Interviewer: The target is peptide deformylase from Candidate Phyla bacteria: MNQTWTILTDPNPELRKRSRDVDVAIIHTPEFQKFADDFAAFMVSSDGVGLAAPQIGRMERIIAVQEREKVVIYLNPEIVKSSSTMQTGEEGCLSVPGKFGMVERHKRIRVRAVDRHGREVEFDASGFPAVVFQHEIDHLNGVLFTDKVKEYTRGESNVKV

The starting nanobody, numbered sequentially along its chain, is: QVQLQESGGGLVQAGGSLRLSCAASERNFDNYAVGWFRQAPGREREFLAQIRLYSGSTYYAESVKDRTTISRDNAKNTVYLEMNNLNADDTGIYFCAARFLGGASGAELYNYWGQGTQVTVSS

Backbone model:
């Protein structure tokens, strides 16, 4: 049942490309709905709290996010508003194994996206959920958390950036 | 960094139960899982149970799953281990540990450890 993909790791150049917008008409295909189920399950089996499609080599603007007890799939997500208030926390990434570091993120954001059922959604996220959305949307733009790390807490590069 | 402190160890009668606590010094643990381990004298450290702090998902070692519960109290920033039907083989030092979620595919090692608490099961 569960699809097994290979997580692309830095410095794989595919991770640095901007993922393309998704034609939401694919939502109506059984192939996409199966992909969405498999992608959500793969995020969990990979021990992640978020996953972006480019991390498995699918260069489309699709993310999976752990939302408490369930995993939610978003298409074409964008941050349409960001707080001036910031938060700093430790981040890691399945695509950058062995490295963890402190990253500054907006404390509150407003996200606009399409859900896997074709509904346009727009909502606020704050705290940890806001960190996850910013991290995963960065992947869609070819940005890794290591571009923004202030201080590594674990890994070969234990110097401030 | 994260500091963890176990409590609740001591002497327990065979057939009895234990309830251990693992208190964490940091409030932003949503990106972590907390696991419980034990080590009997002369043996390798044994994984018992894990809870993912954000989702609440749990995972148990097969050998103890039918008598063990891991849980959390978000208000107290504390993770608990309960184990029933204790026997002499359960004697050992019990450790809680935290690991970051979202690390490399495959087993990410627990990188923050408590000091451990002794549990001794008497017959």
């Amino acid at each position: 049942m569960n699809q097994t993909w290979t997580i692309l790791t830095d410095p794989n150049p595919e991770l640095r490309k901007r993922s393309r917008d998704v034609d939401v008409a694919i939502i109506h295909t059984p192939e996409f709905q199966k992909f969405a189920d498999d992608f959500a399950a793969f995020m969990v089996s990979s021990d992640g709290v978020g996953l972006a499609a480019p991390q498995i080599g699918r260069m489309e603007r699709i993310i999976a996010v752990q939302e408490r007890e369930k995993v939610v799939i978003y298409l074409n997500p964008e941050i349409v508003k960001s707080s001036s208030t910031m938060q700093t926390g430790e981040e890691g990434c399945l695509s950058v194994p062995g490295k963890f570091g402190m990253v500054e993120r907006h404390k509150r954001i407003r996200v606009r996206a399409v859900d896997r059922h074709g509904r346009e959604v727009e909502f606020d996220a704050s705290g940890f959920p806001a960190v996850v959305f910013q991290h995963e949307i960065d992947h869609l733009n070819g940005v890794l958390f290591t571009d923004k790390v202030k201080e590594y807490t674990r890994g070969e590069s234990n110097v401030k950036v | 960094q994260v500091q963890l402190q176990e409590s609740g160890g001591g002497l327990v009668q065979a057939g009895g139960s234990l309830r251990l606590s693992c208190a964490a010094s940091e409030r932003n643990f949503d990106n972590y899982a907390v696991g419980w381990f034990r080590q009997a004298p002369g043996r390798e450290r044994e994984f018992l149970a894990q809870i993912r702090l954000y989702s609440g998902s749990t995972y148990y070692a097969e050998s103890v799953k039918d008598r063990t519960t891991i849980s959390r109290d978000n208000a107290k920033n504390t993770v608990y281990l309960e184990m029933n039907n204790l026997n002499a083989d359960d004697t050992g030092i019990y450790f809680c540990a935290a690991r970051f979620l979202g690390g490399a595919s495959g087993a990410e090692l627990y990188n923050y450890w408590g000091q451990g608490t002794q549990v001794t099961v008497s017959s």

All structures and binding changes here are computed predictions, not experimental observations.

What happens when the first candidate combines Y32K in the binder's CDR1 with L101Y in CDR3?

Designer: The pair is predicted to be neutral. The starting design has no reliable binding pose. Here K32 grazes the target's E90 and Y101 rests against its V49, but that brings no advantage. The starting design remains the template, the best so far, on which each candidate is built.

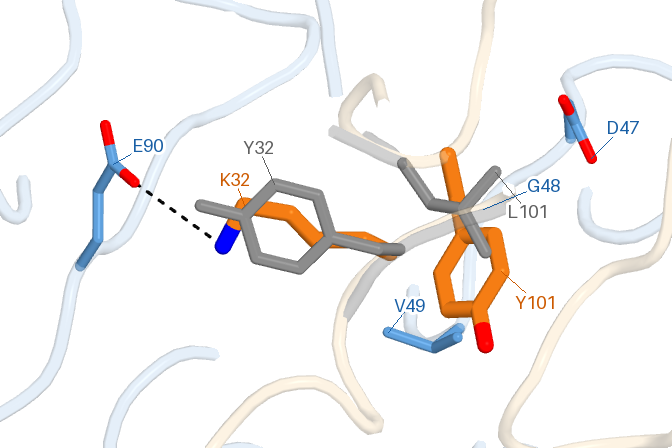
Y32K and L101Y near target D47, G48, V49 and E90, with old side chains gray, new ones orange and target residues blue. Each close-up shows one of several predicted models, with close polar atoms joined by dashes; the discussion ignores those that don't recur across predictions.

Interviewer: What about E108Q in CDR3?

Designer: It makes no appreciable difference in silico. The replacement removes a negative charge while keeping the side chain's size, and the nanobody still has no dependable pose.

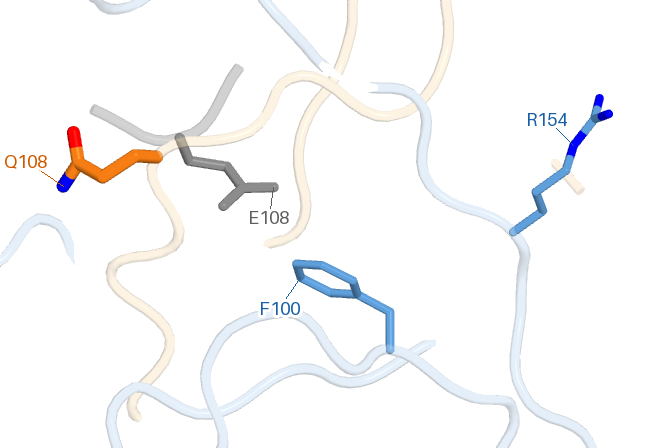
E108Q with target F100 and R154.

Interviewer: And N31D in CDR1 with Y54V in CDR2?

Designer: The predicted effect is negative. One replacement adds a charge and the other removes an aromatic ring. With no trustworthy pose before or after, contacts cannot explain the decline.

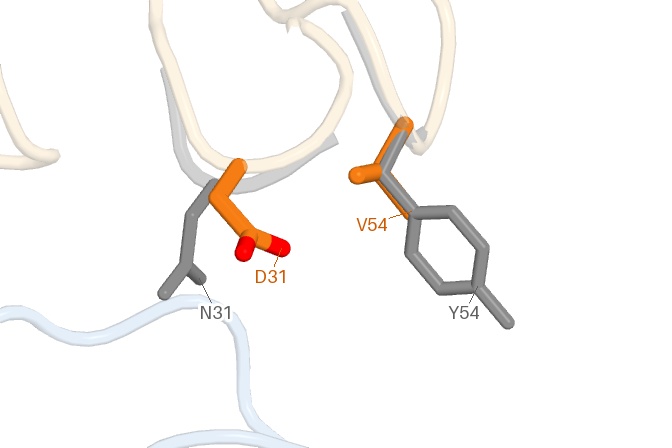
N31D and Y54V, with the old binder laid onto the new pose and no target residue close enough to draw.

Interviewer: Suppose L101Y is paired with D30F in CDR1?

Designer: That is predicted to be neutral. Adding aromatic surface to both loops does not settle the nanobody onto the target, so the template stays.

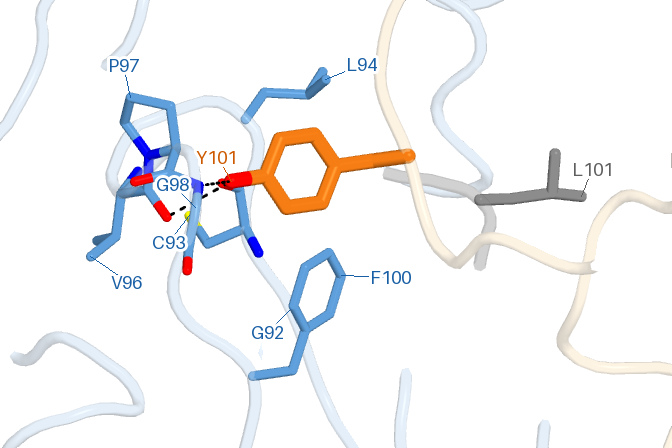
L101Y beside target G92, C93, L94 and F100.

Interviewer: How does Y32S fare on its own?

Designer: It is predicted to impair binding. Serine keeps a hydroxyl but gives up the ring and its reach. That bulk may be useful, although neither pose is certain enough to show how.

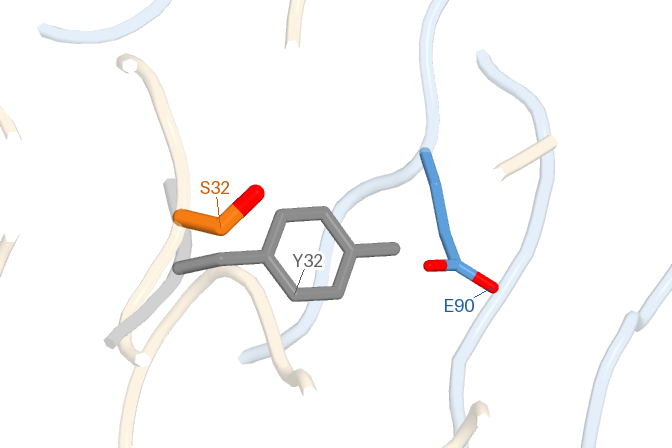
Y32S with target E90.

Interviewer: What does Y112R do in CDR3?

Designer: The predicted effect is negligible. Exchanging the aromatic ring for a flexible, positively charged side chain leaves the pose unresolved.

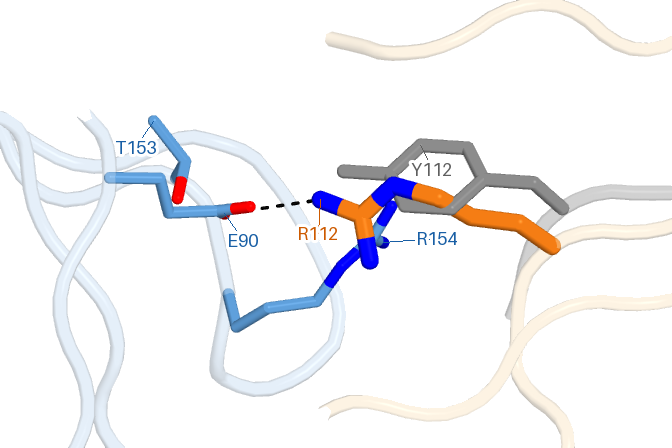
Y112R with target E90, T153 and R154.

Interviewer: What about R99K and F100Y, neighbors in the binder's CDR3?

Designer: This candidate underperforms in silico. Both replacements are conservative, keeping the positive charge at 99 and the ring at 100. No credible pose emerges, and I cannot tell which is responsible.

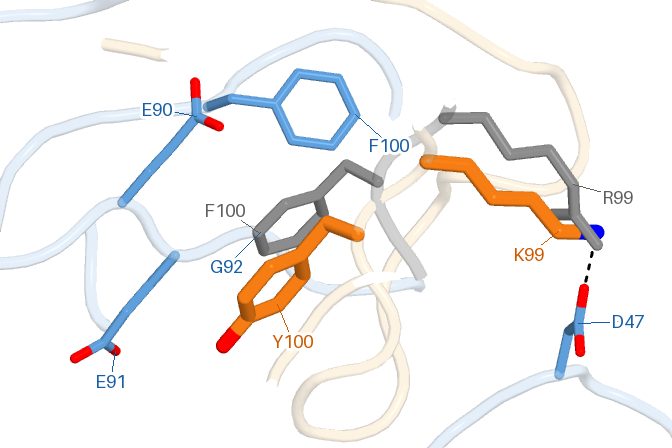
R99K and F100Y near target D47, E90, E91, G92 and F100.

Interviewer: And N31A together with R99V?

Designer: They are predicted to be deleterious. Both candidates that replace R99 fall behind, hinting that arginine is useful there. However, each carries another replacement, and neither offers a reliable pose to support the idea.

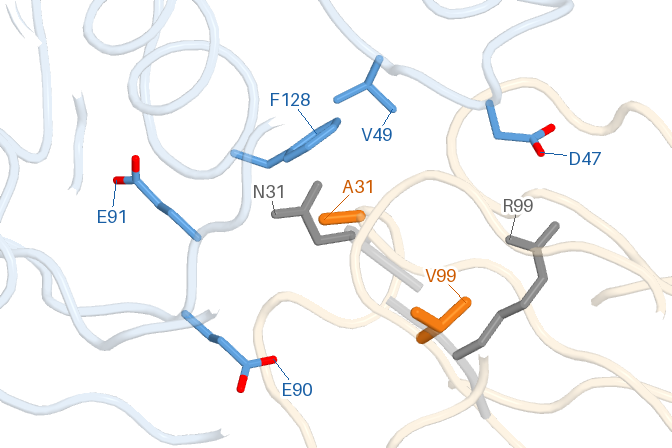
N31A and R99V near target D47, V49, E90, E91 and F128.

Interviewer: What happens with the binder's F100V alone?

Designer: It is predicted to improve binding by a large margin. A well-defined pose appears, with V100 nestled against the target's E90, E91 and its own F100, all in strands. A compact, branched side chain probably fits where a ring, whether phenylalanine or tyrosine, is too bulky. This becomes the template.

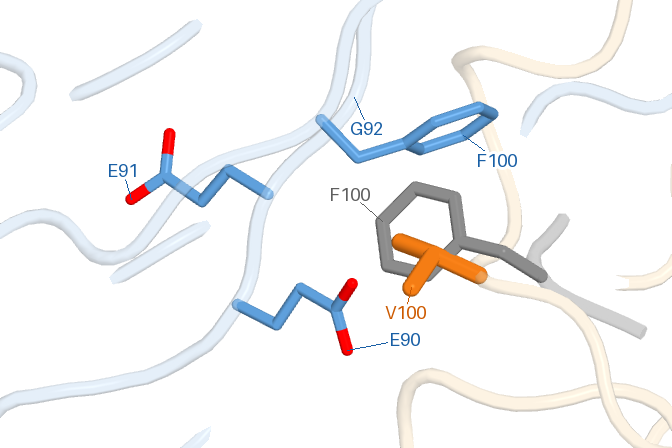
F100V against target E90, E91, G92 and F100.

Interviewer: Next comes S57R in CDR2. What does that do?

Designer: The predicted effect is positive. Serine makes no lasting contact, whereas arginine lies against the target's V44, forms a salt bridge with D47, and hydrogen-bonds to Q66 and the G48 backbone. Its length and charged, donor-rich tip seem well suited to this acidic loop.

Elsewhere, the binder's Q50 and R52 gain hydrogen bonds to D47, and Y32 settles against E90. Binder L101 loses its contact with V49, and G102 its backbone bond to L94. R57 is carried forward.

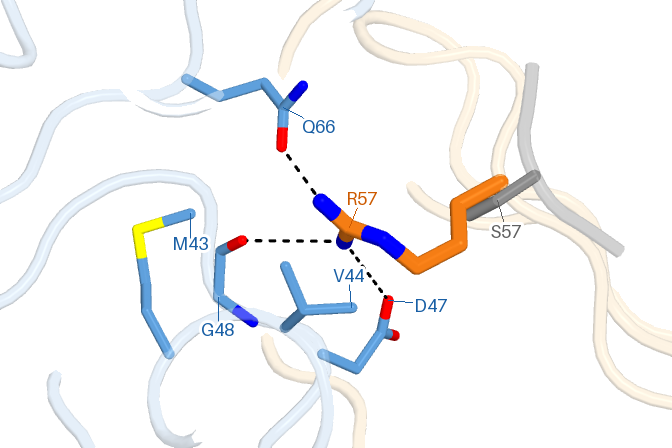
S57R with target V44, D47, G48 and Q66.

Interviewer: What about Y59L, further along CDR2?

Designer: It is predicted to be neutral. Tyrosine hydrogen-bonds to the target's V44 backbone and leans on D47, while leucine keeps neither contact. Those interactions apparently contribute less than their presence suggests. The template retains Y59.

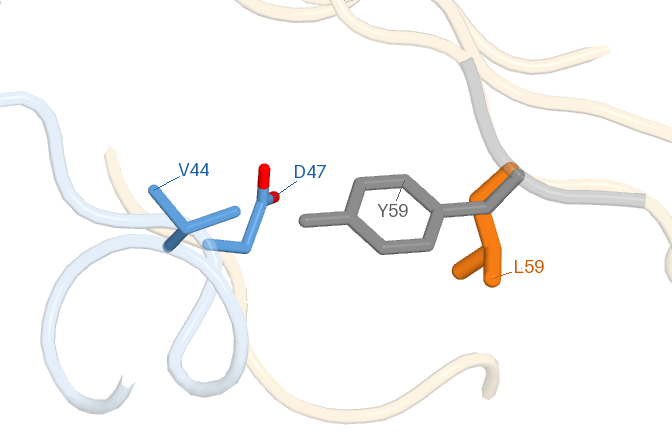
Y59L with target V44 and D47.

Interviewer: And G103K with A104G in CDR3?

Designer: Together they outperform the template in silico. Where G103 only brushes the target's S46 and D47, lysine lies along D47 and hydrogen-bonds to the S45 backbone. Position 104 has no stable contact either way. Binder R52 also comes to rest on D47, while N111 loses its hydrogen bond to target R154.

The lysine's reach may help, or glycine at 104 may let the loop bend more comfortably. I cannot separate them, and both enter the template.

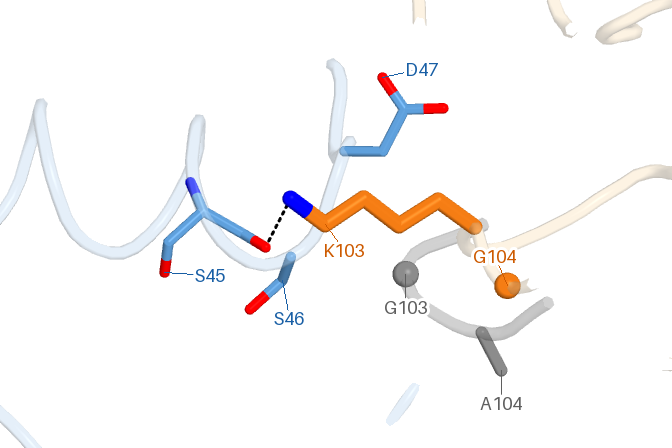
G103K and A104G near target S45, S46 and D47.

Interviewer: How do L101V and Y112S fare, both in CDR3?

Designer: The predicted effect is strongly negative. V101 touches the same target residues as leucine: G92, C93 and F100. Serine, however, loses both the packing and the hydrogen bond that Y112 has with target E90. Binder N111 picks up contacts with E90 and F100, while Y59 loses a hydrogen bond to D47.

Losing the tyrosine is the likelier cause, though this candidate does not isolate it. Y112R is tolerated earlier, but in a template with no settled pose to disrupt. Neither replacement is kept.

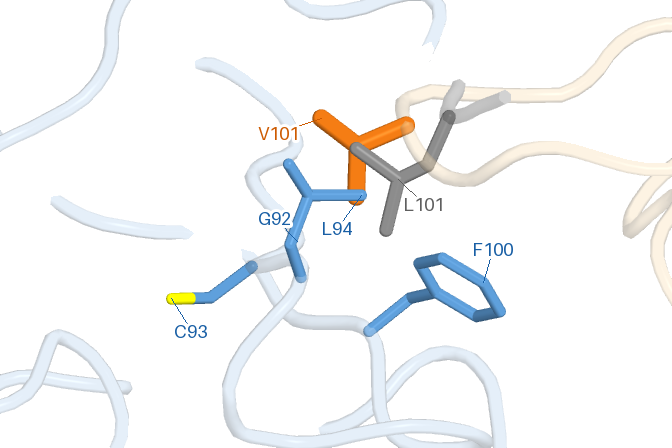
L101V beside target G92, C93, L94 and F100.

Interviewer: What about N31G, R52N and K103G, one in each CDR?

Designer: The combination is predicted to improve binding, and the pose shifts. Binder residue 31 gives up its hydrogen bond to the target's E90 backbone and now only skims F128. At 52, arginine's salt bridge and backbone bond to D47, and its packing on D47 and V49, give way to a hydrogen bond from asparagine to D47. Residue 103, glycine again, leaves S45 and D47 to sit lightly by G92, C93, L94 and F100.

Meanwhile, binder R99 forms a salt bridge with D47, L101 moves from C93 and F100 to V49, and G102 bonds backbone to backbone with C93. Smaller side chains may allow the loops to seat better, though no single replacement can be credited. All three join the template.

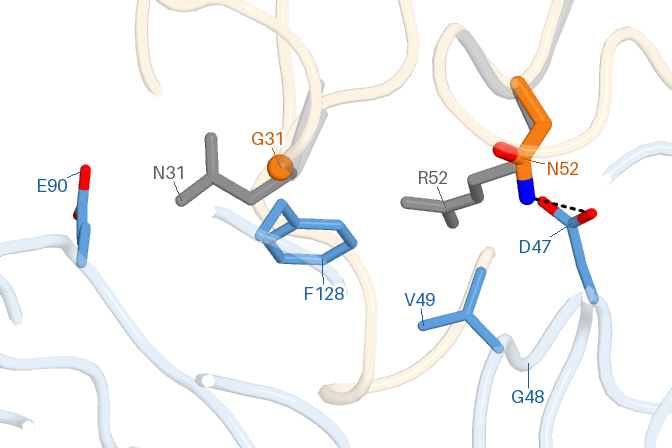
N31G and R52N near target D47, G48, V49, E90 and F128.

Interviewer: Suppose the binder now takes N52Q and G102M?

Designer: Predicted binding is about unchanged. Q52 keeps the hydrogen bond to target D47 and adds a bond to its backbone. M102 reaches F128, V132 and H135 and retains glycine's backbone bond to C93, but loses the one to L94.

Binder S105 and N111 gain packing on D47 and R154 respectively, while Y32 loses it on E90 and Y54 on V49. Gains and losses may cancel, and the template stands.

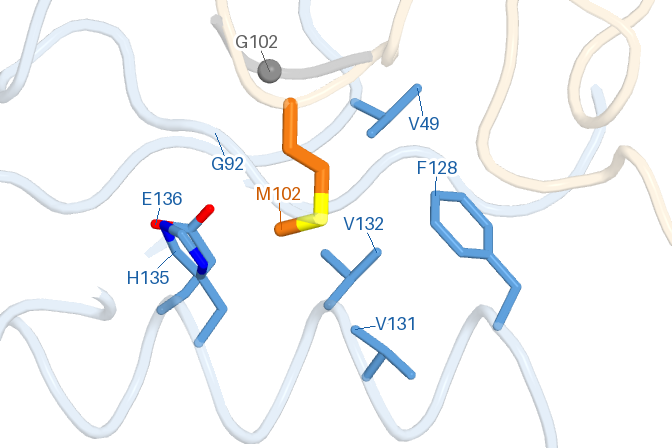
G102M with target V49, G92, F128, V132 and H135.

Interviewer: What does D30E do in CDR1?

Designer: It is predicted to be neutral. Both acidic side chains rest against the target's helical F128, and the extra length finds no new partner. D30 stays.

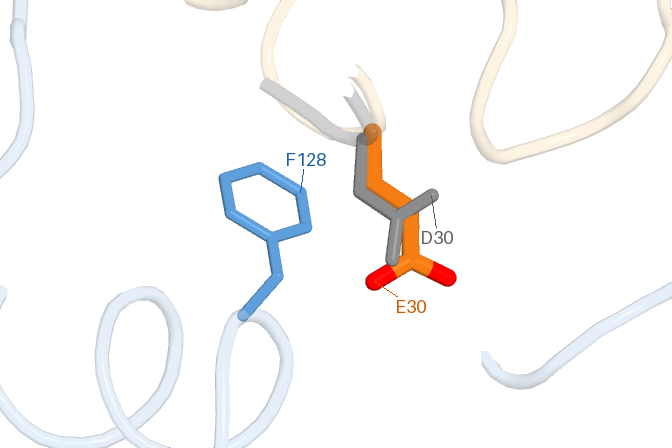
D30E beside target F128.

Interviewer: And Y54F in CDR2?

Designer: It matches the template in silico. Either ring sits against the target's V49, Q66, F128 and P129, a largely nonpolar patch. The ring seems to do the work, with the hydroxyl dispensable. The template keeps tyrosine.

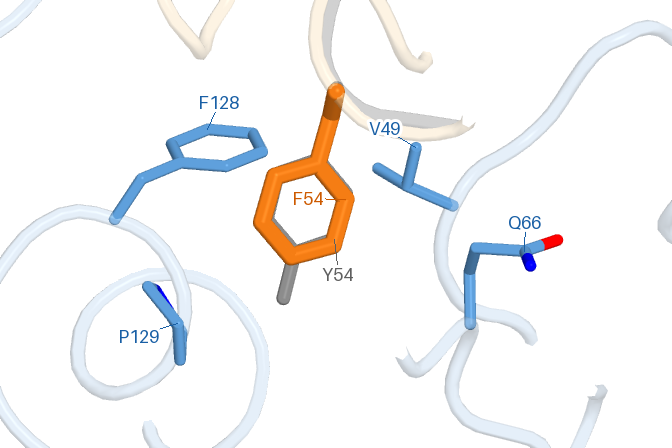
Y54F against target V49, Q66, F128 and P129.

Interviewer: What about L101F in CDR3?

Designer: That is predicted to be deleterious. Phenylalanine touches the target's V49 and F128 just as leucine does, but other interactions disappear: the hydrogen bond from binder N52 to D47, the salt bridge from R57 to D47, and the backbone bond from G102 to C93. The larger ring may nudge the loops out of place. L101Y shows no such penalty in its pairings, but those come before the pose is established. Leucine stays.

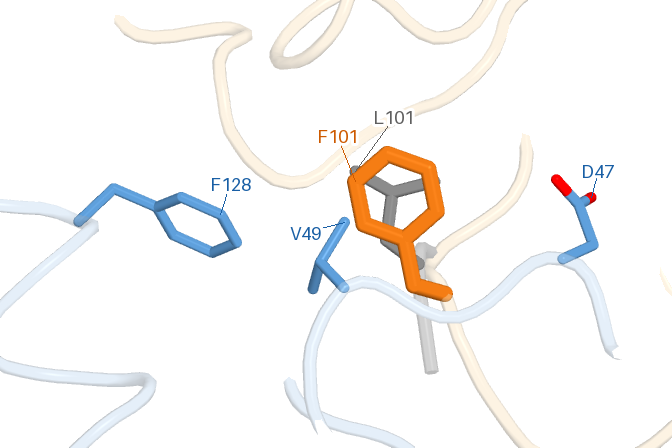
L101F with target D47, V49 and F128.

Interviewer: Which design is best overall?

Designer: The template that emerges from N31G, R52N and K103G. Relative to the start, it carries N31G, R52N, S57R, F100V and A104G. It has a confidently modelled interface and far better predicted binding.

Its sequence is: QVQLQESGGGLVQAGGSLRLSCAASERNFDGYAVGWFRQAPGREREFLAQINLYSGRTYYAESVKDRTTISRDNAKNTVYLEMNNLNADDTGIYFCAARVLGGGSGAELYNYWGQGTQVTVSS

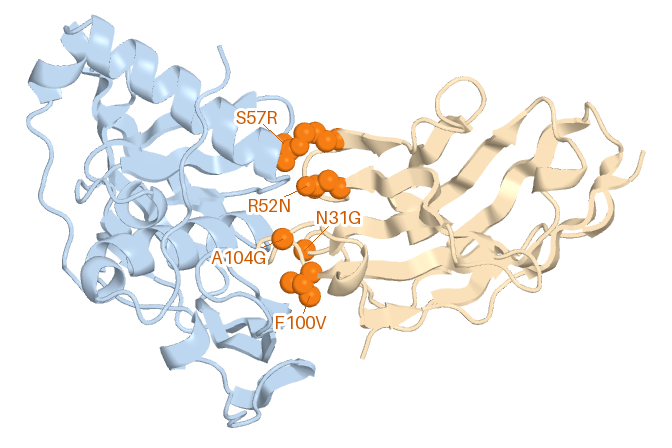
The whole final complex, with the target pale blue, the binder pale orange and side chains that differ from the start shown as orange spheres.

Interviewer: So what does this target want from a binder?

Designer: The predictions favor a compact hydrophobic residue at binder position 100, against the target's E90, E91 and F100, and a long, positively charged one at 57, reaching D47, G48 and Q66. Valine and arginine there have the clearest support, since each helps as a lone replacement.

Around them, target D47 takes hydrogen bonds from binder Q50 and N52 and a salt bridge from R99. Target E90 receives packing and hydrogen bonds from Y32 and Y112. The nonpolar patch around target V49 and F128 suits an aromatic ring at binder 54 and leucine at 101, while the backbone of binder G102 pairs with target C93 and L94. Glycines at 31, 103 and 104 accompany the best pose, though their individual contributions are unknown.

The predictions argue against rings at 100 or, in this pose, 101, and against shrinking Y32 to serine. More tentatively, they discourage serine at 112 and replacing R99. Positions 30 and 59 tolerate the alternatives tried. Extra contacts alone are not enough: the favored side chains fit their own spot without displacing their neighbors.